# Molecular recognition of a Tol-Pal-associated thioesterase by a minibinder

A lone histidine, its ring capable of both packing and hydrogen bonding, distinguished the site examined here. It belonged to the Tol-Pal system-associated acyl-CoA thioesterase of Pseudomonadota, the target of a 70-residue minibinder. All structures and binding effects described here were computed, and none was measured.

Target sequence: MKGESIFRVYYEDTDAGGIVYHANYLRFMERGRAEWLRSLGLDQNILKTDYSILFVVVKSEIYYKSPARLDDQIKVFTEVKQLKRASVIFAQRIENSLVELCMANNVVACVDSKSLVPKRIPDQLLGIFTNGD

Starting binder sequence: EDLEDAVDRALDENSDDEWVLVLEEEPDEDEAFRYISIEANGLLERGYVAVAIYDALERRLEIYARRRES

Folding the sequences together gives this model.
Amino acid sequence: MKGESIFRVYYEDTDAGGIVYHANYLRFMERGRAEWLRSLGLDQNILKTDYSILFVVVKSEIYYKSPARLDDQIKVFTEVKQLKRASVIFAQRIENSLVELCMANNVVACVDSKSLVPKRIPDQLLGIFTNGD
Amino acid sequence: EDLEDAVDRALDENSDDEWVLVLEEEPDEDEAFRYISIEANGLLERGYVAVAIYDALERRLEIYARRRES
């Protein structure tokens, strides 16, 4: 299942030269994943209260191609690349109106909400992630 | 010769399809974000593309660069 989210770049997102701090692409991608979960009827609170899990990013591989600038409208695309027993690999990319700004593979691990120890993704969620195509 | 000049020379001397390792550190998450923001920003401003790979479990950050494909 694919997700799209649209954001505006504000002054607080940029350095003195008006270019987005590259670490903020990770924050935009995190919002993209949150919106993807919400489109499936989920959020981090539901995961915590109903399933006793959290998803935490354990690895990010980000290809930076072009800078985003102040007042850009950017679109974040979010797609599950691989669904494993205890982790999800998201393929994400960010575009402005003209070009692709970056691509990323973000690995999130399923962990117990209290202990933060790795934990299998509940079967009910695996069904949602695969059937939400 | 500072690090940025050495990186520029290495990237100029290598083929367009070769990724050059430009930074390798063992940071925590906050340090990793600072390294990424500084190094990737500088590389893009100089006309390169960059890839940052941060593994939080291993506490390992690698940043690679190569020439931009047109």
């Amino acid at each position: 299942m694919k997700g799209e989210s649209i954001f505006r770049v504000y002054y607080e997102d940029t350095d003195a030269g008006g270019i987005v701090y590259h670490a903020n692409y990770l924050r935009f991608m995190e919002r993209g994943r949150a919106e993807w979960l919400r489109s499936l009827g989920l959020d981090q609170n539901i995961l915590k209260t109903d399933y006793s899990i959290l998803f935490v990013v354990v690895k990010s591989e980000i290809y930076y191609k072009s800078p985003a600038r102040l007042d850009d409208q950017i679109k974040v695309f979010t797609e599950v690349k691989q669904l494993k027993r205890a982790s999800v690999i998201f393929a994400q990319r960010i575009e402005n109106s003209l070009v692709e700004l970056c691509m990323a593979n973000n690995v999130v691990a399923c962990v117990d909400s209290k202990s933060l120890v790795p934990k299998r993704i509940p079967d009910q969620l695996l069904g949602i992630f695969t059937n939400g195509d | 010769e500072d690090l940025e000049d050495a990186v520029d020379r290495a990237l100029d001397e290598n083929s367009d399809d070769e990724w050059v390792l430009v930074l390798e550190e063992e940071p925590d998450e906050d340090e990793a974000f600072r390294y990424i923001s500084i190094e990737a920003n500088g590389l893009l401003e100089r006309g390169y593309v960059a890839v940052a790979i941060y593994d939080a479990l291993e506490r390992r950050l690698e940043i690679y660069a190569r020439r931009r494909e047109s």

Each mutant was made from the best binder so far, called the reference, and compared with it. Residues belong to the binder unless identified as the target's.

## 1. Tyr54→Trp + Leu57→Phe

The predicted verdict on this pair was unchanged binding. The mutations enlarged an aromatic ring on the binder's second strand and added another in the following loop. Neither the starting design nor the mutant could be placed reliably on the target, and the starting design remained the reference.

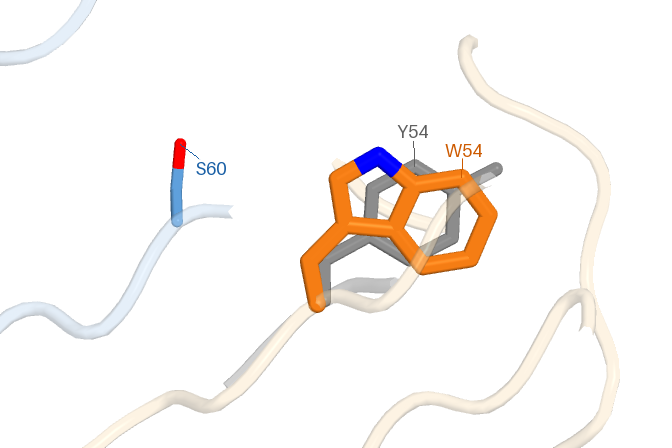
Tyr54→Trp beside target Ser60, with the old side chain in gray, the new one in orange and the target in blue. In every panel, a dashed line is a polar contact in that particular model; a bond that most other predictions lack is treated as absent in the text.

## 2. Asn41→Tyr

Predicted affinity for the Asn41→Tyr mutant stayed about the same. Tyrosine offered more surface for burial than the small amide on the second helix, but the binding mode remained unresolved, and the mutation was not kept.

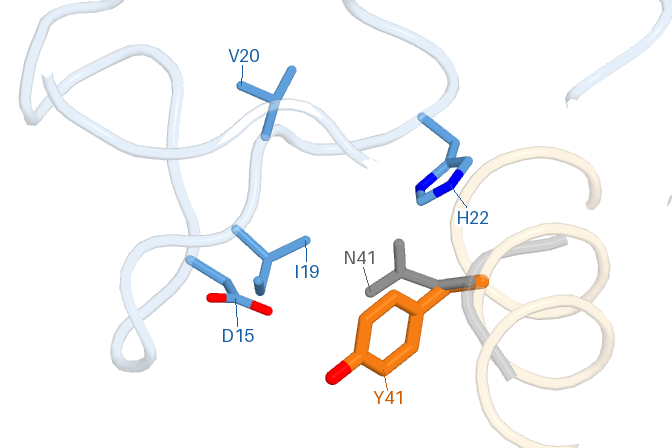
Asn41→Tyr with target Asp15, Ile19, Val20 and His22.

## 3. Glu25→Val + Val51→Lys

The computed effect of these mutations on binding was negative. The first strand lost a charge, while the second gained one in place of a hydrophobic group. With no dependable geometry before or after, contacts could not explain the decline, and both mutations were dropped.

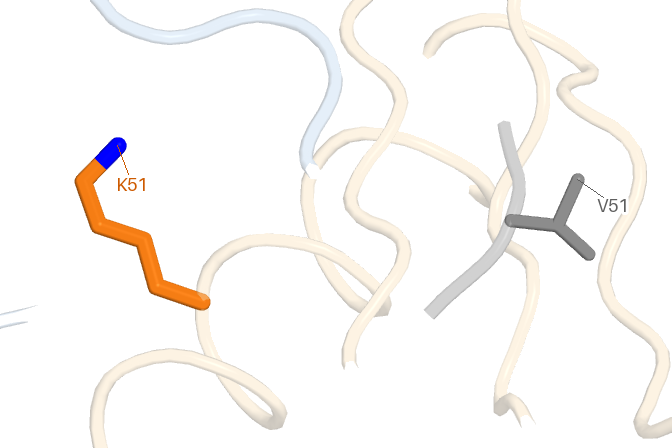
Val51→Lys, with the old binder laid onto the new pose and no target residue near enough to draw.

## 4. Val49→Leu

With Val49→Leu, the binder was predicted to grip the target about as well as before. Lengthening this aliphatic side chain on the second strand did not establish a defined complex, so the reference stood.

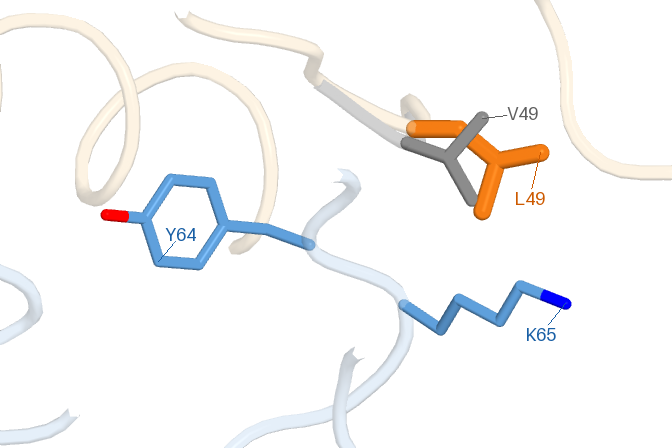
Val49→Leu with target Tyr64 and Lys65.

## 5. Val51→Lys

The verdict on Val51→Lys alone was reduced binding in the model. Lysine thus sufficed to cause a loss without Glu25→Val, and it was again discarded. This strand position may prefer a nonpolar side chain, although the binder's placement was too uncertain to show why.

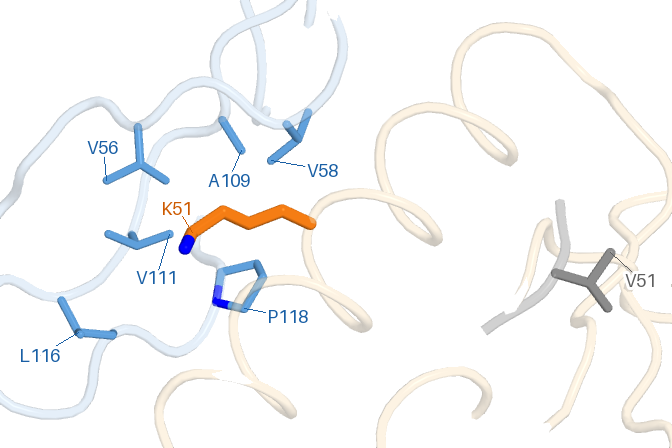
Val51→Lys, with the old binder laid onto the new pose, among target Val56, Val58, Ala109, Val111, Leu116 and Pro118.

## 6. Phe33→Met + Ala50→Tyr

Predicted affinity for this double mutant was essentially unchanged. A ring gave way to a flexible chain on the second helix, and a methyl group gave way to a ring on the second strand. No convincing arrangement on the target emerged, and neither mutation was retained.

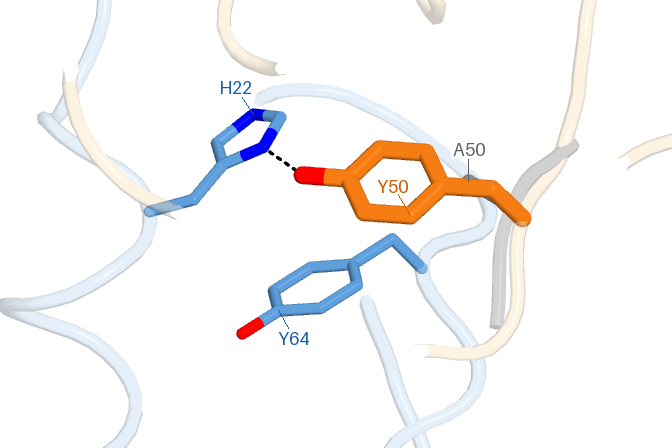
Ala50→Tyr with target His22 and Tyr64.

## 7. Val51→Leu + Leu57→Val

The effect of this exchange on predicted binding was positive, and the mutant became the reference. For the first time the binder adopted a well-defined position. Leu51, on the second strand, lay against target Tyr63, and Val57, in the following loop, met target Val58.

The binder's strand ran alongside a target strand, with backbone hydrogen bonds from Ala52 to target Ile62 and from Tyr54 to target Ser60. Leucine's longer reach plausibly let it cover the tyrosine ring better than valine, without the charge of lysine. This mutant alone, however, could not apportion credit between its mutations.

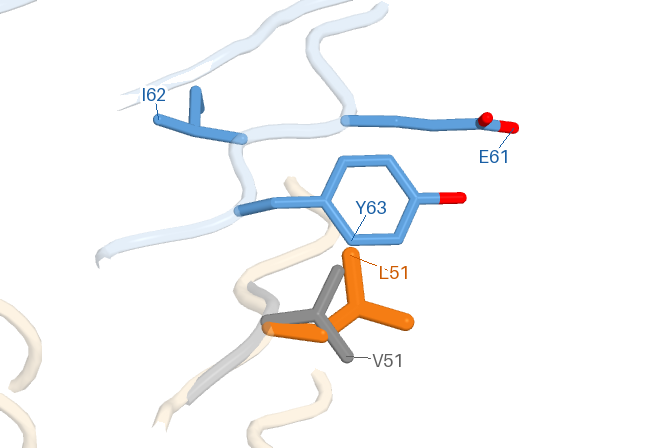
Val51→Leu with target Glu61, Ile62 and Tyr63.

## 8. Ile36→Asn + Val49→Trp

With these mutations, the modelled binder gripped the target worse, and neither was kept. Ile36, on the second helix, had nestled against target His22, Ala23 and Tyr64, whereas asparagine only grazed that tyrosine. Nearby, Phe33 lost its contact with target Arg27. On the strand, Trp49 made the same marginal approach to target Tyr64 and Lys65 as valine had.

The loss of hydrophobic packing at position 36 seemed the likelier cause, since a polar amide is costly to bury, though a penalty from tryptophan could not be excluded.

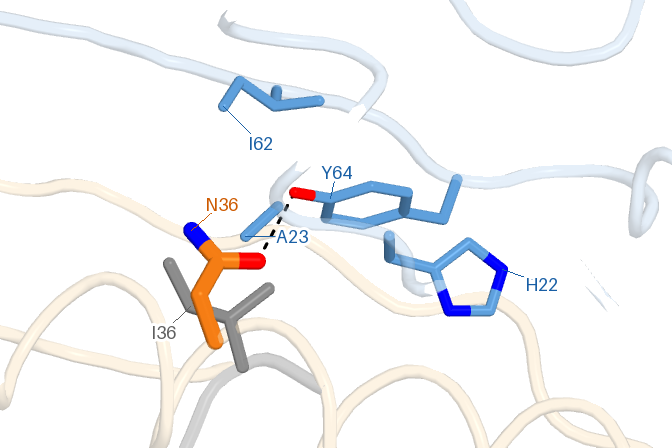
Ile36→Asn with target His22, Ala23, Ile62 and Tyr64.

## 9. Tyr54→Met + Arg68→Met

The computed verdict on this pair was greatly reduced binding. In the reference, Tyr54 had paired through its backbone with target Ser60, and the loop residue Arg68 had hydrogen-bonded to the backbone of target Lys65. The mutant no longer had a reliable position on the target and was set aside.

Methionine can form the same backbone bonds as tyrosine, so any harm at position 54 probably arose indirectly, perhaps through poorer support of the strand. At position 68, it lacked arginine's side-chain hydrogen-bond donors. Either change, or both, could have been responsible.

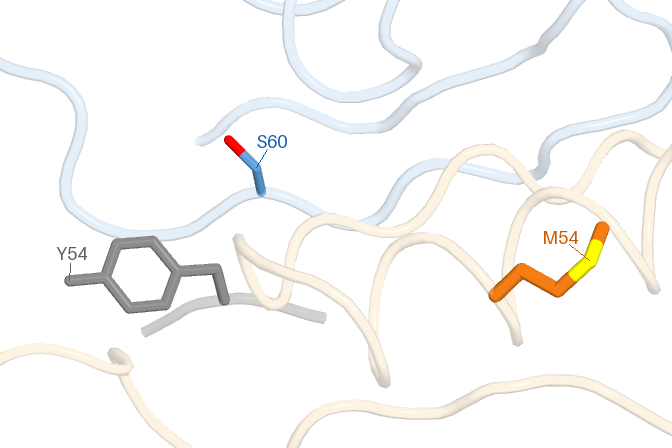
Tyr54→Met beside target Ser60, with the mutant laid onto the earlier design's pose.

## 10. Phe33→Met + Ala52→Glu

Predicted affinity for this mutant went down, and the reference was retained. Phe33 had rested on target Ala23 and Arg27, and Ala52 had shared backbone hydrogen bonding with target Ile62. After mutation, the binding mode became uncertain.

A long, charged glutamate may have been hard to accommodate where a methyl group had sat within the strand pairing. Its effect was not isolated, however, and the earlier neutral result involving Met33 came from a binder with no defined interface to lose.

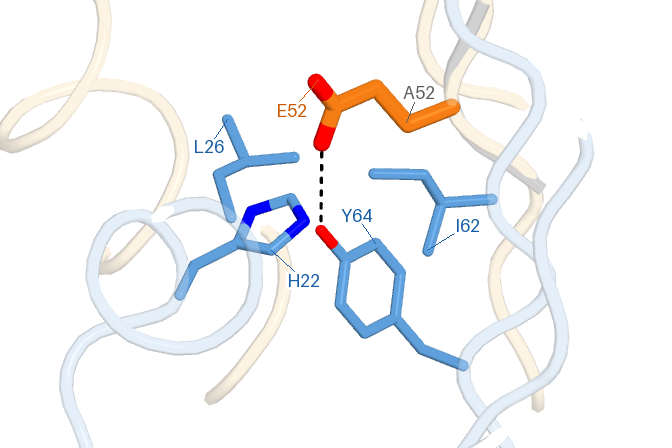
Ala52→Glu with target His22, Leu26, Ile62 and Tyr64.

## 11. Ser37→Asp

Ser37→Asp had a positive effect on predicted binding and was carried forward. Serine, on the second helix, had touched target Tyr21. Aspartate kept that contact and added hydrogen bonds to the backbone of target His22 and Ala23.

These residues begin a target helix, where exposed backbone NH groups and the helix dipole generally favor a carboxylate. Such capping probably explained the gain, which came even though Phe33 drew away from target Arg27, and Ile36 from target His22 and Ala23.

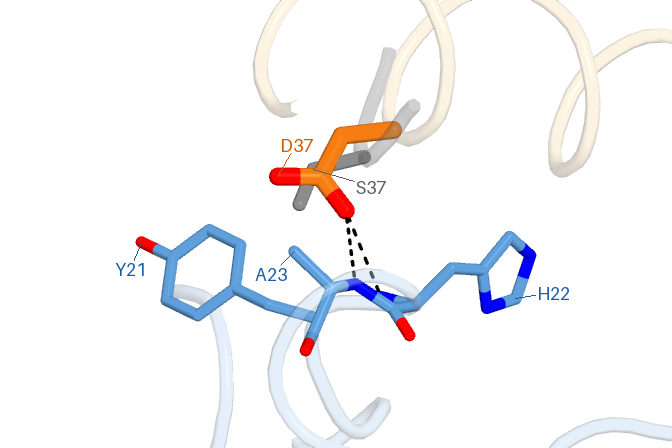
Ser37→Asp with target Tyr21, His22 and Ala23.

## 12. Leu44→Arg

With Leu44→Arg, the binder's predicted grip weakened, and leucine was kept. From the second helix, leucine had fitted against target Tyr64, Lys65 and Ser66, whereas arginine contacted target Pro67 instead. A compact hydrophobic group apparently suited the end of the target strand better than a long, charged one that tends to seek water.

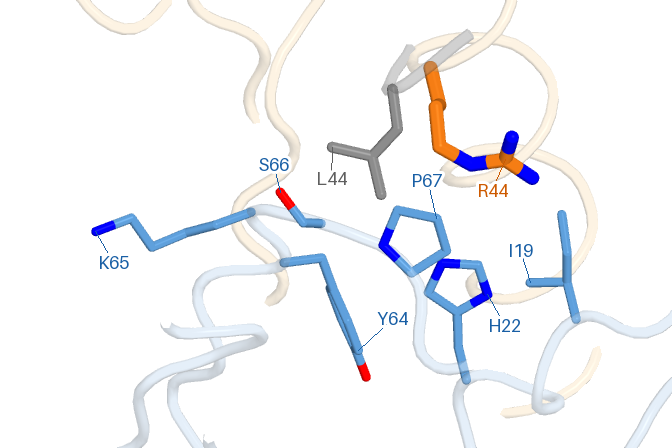
Leu44→Arg with target Ile19, His22, Tyr64, Lys65, Ser66 and Pro67.

## 13. Ala40→Val

The predicted verdict on Ala40→Val was improved binding, making this mutant the reference. Like alanine, valine contacted target His22 and Tyr64 from the second helix. Around it, Ile36 regained its packing with target His22 and Ala23, and Ala52 came against target Tyr64. The added methyl groups probably filled spare room beside the target's rings, allowing neighboring residues to fit more closely.

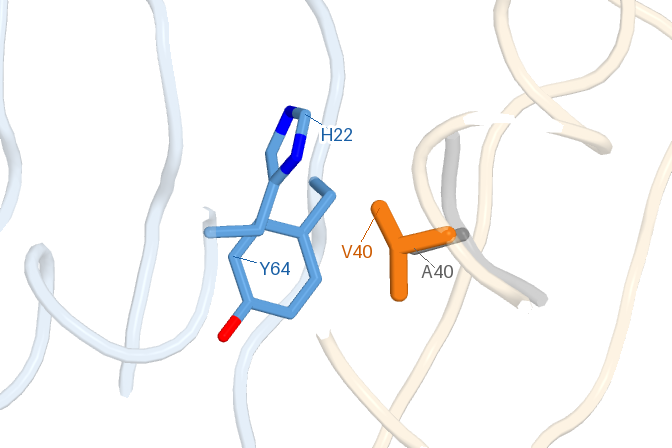
Ala40→Val with target His22 and Tyr64.

## 14. Asp55→Pro

Predicted affinity for the Asp55→Pro mutant fell, and it was discarded. Aspartate, at the end of the second strand, had only brushed target Val58 and Lys59. Proline made fuller contact with that lysine, but neighboring Ala56 lost its packing against target Val58. Proline restricts backbone rotation and lacks an amide hydrogen, so it may have distorted the end of the paired strand.

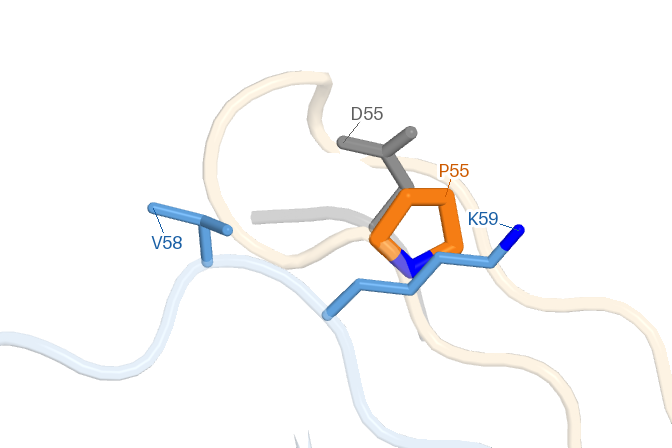
Asp55→Pro with target Val58 and Lys59.

## 15. Val57→Leu

The modelled effect of Val57→Leu on binding was neutral, so valine stayed. Both side chains reached target Val58 from the loop, and a new contact between Asp55 and target Lys59 brought no evident benefit. Because this mutation restored the starting residue without cost, it suggested that Leu51 had mattered more in mutant 7, although the rest of the binder had since changed.

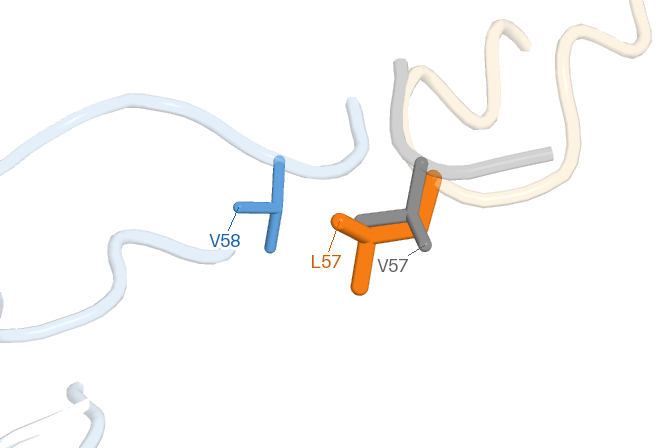
Val57→Leu with target Val58.

## 16. Ile36→Asn + Ile53→His

With this pair, the binder was predicted to grip the target far worse, and the reference stood. Ile36 had been seated against target His22, Ala23 and Tyr64, while Ile53, on the second strand, had skimmed target Lys59, Ser60 and Glu61. The mutant could not be positioned with confidence.

Asn36 had again accompanied a decline, consistent with a need for hydrophobic packing there, but it was never tested alone. Replacing the strand-favoring, β-branched Ile53 may have compounded the loss.

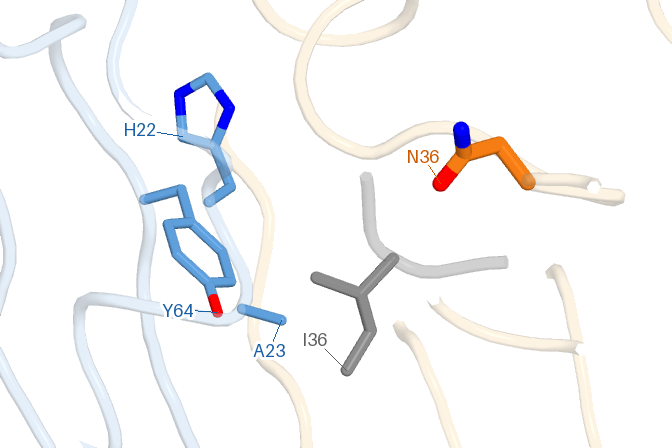
Ile36→Asn with target His22, Ala23 and Tyr64, the mutant laid onto the earlier design's pose.

## 17. Phe33→Glu + Val49→Leu

The computed verdict on these mutations was improved binding, and both entered the reference. Phe33, on the second helix, had lain against target Ala23 and Leu26. Glutamate preserved the alanine contact and formed a salt bridge with target Arg27. On the strand, Leu49 settled against target Lys65, which valine had scarcely reached, while Ala52 lost its contact with target Tyr64.

Charge pairing and longer aliphatic reach were both plausible contributors. Val49→Leu had been neutral alone, but that was before the binder had a defined position, so the gain could not be assigned wholly to glutamate.

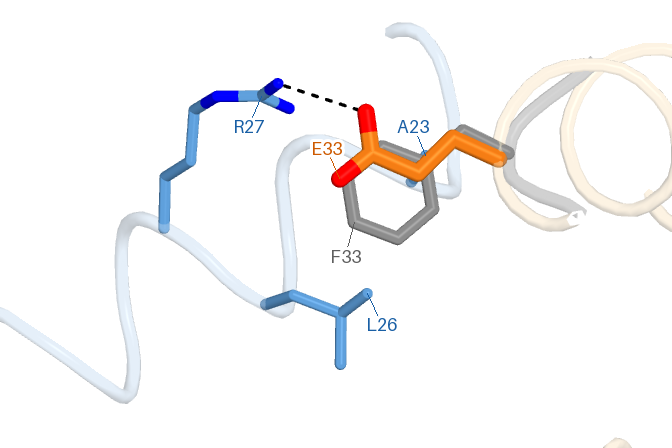
Phe33→Glu with target Ala23, Leu26 and Arg27.

## 18. Tyr35→Arg + Asn41→His

Predicted affinity for this mutant stayed about the same, and neither change to the second helix was adopted. Position 35 made no persistent target contact as tyrosine or arginine, and histidine at 41, like asparagine, only skirted target Ile19 and His22. Ile36 lost contact with target Ala23 at no apparent cost. Both mutated positions seemed peripheral to recognition.

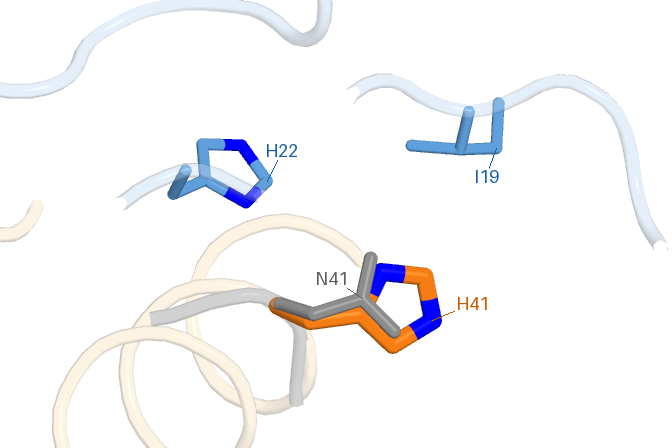
Asn41→His with target Ile19 and His22.

## The resulting design

Mutant 17 was the best design overall, with predicted binding far better than at the start and a confidently modelled interface. It carried Phe33→Glu + Ser37→Asp + Ala40→Val + Val49→Leu + Val51→Leu + Leu57→Val.

Final binder sequence: EDLEDAVDRALDENSDDEWVLVLEEEPDEDEAERYIDIEVNGLLERGYLALAIYDAVERRLEIYARRRES

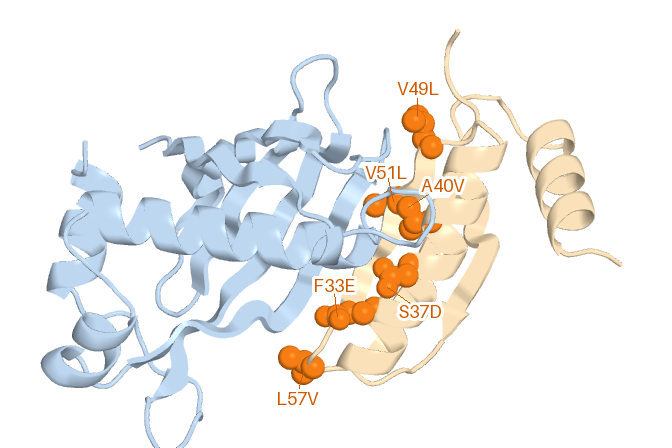
The whole final complex, with the target in pale blue, the binder in pale orange and side chains that differ from the start as orange spheres.

## What this target wants from a binder

The predictions favored a binder strand paired with the target's strand. Backbone hydrogen bonds joined Ala50, Ala52, Tyr54 and Ala56 to target Tyr64, Ile62, Ser60 and Val58, respectively, and Arg68 bonded to the backbone of target Lys65. Nonpolar side chains covered this seam: Leu51 and Trp19 on target Tyr63, Leu49 on target Lys65, Ile53 on target Glu61, and either valine or leucine at 57 on target Val58.

They also favored an adjoining helix with aliphatic side chains at 36, 40 and 44, gathered around target His22 and Tyr64. Acidic residues bordered this patch where they had specific partners, Asp37 at the start of the target helix and Glu33 opposite target Arg27.

The predictions disfavored lysine at 51, arginine at 44 and proline at 55, each tested alone. Paired mutations gave less specific warnings against polar replacements at 36, 52 and 53, tryptophan at 49, and the joint loss of Tyr54 and Arg68.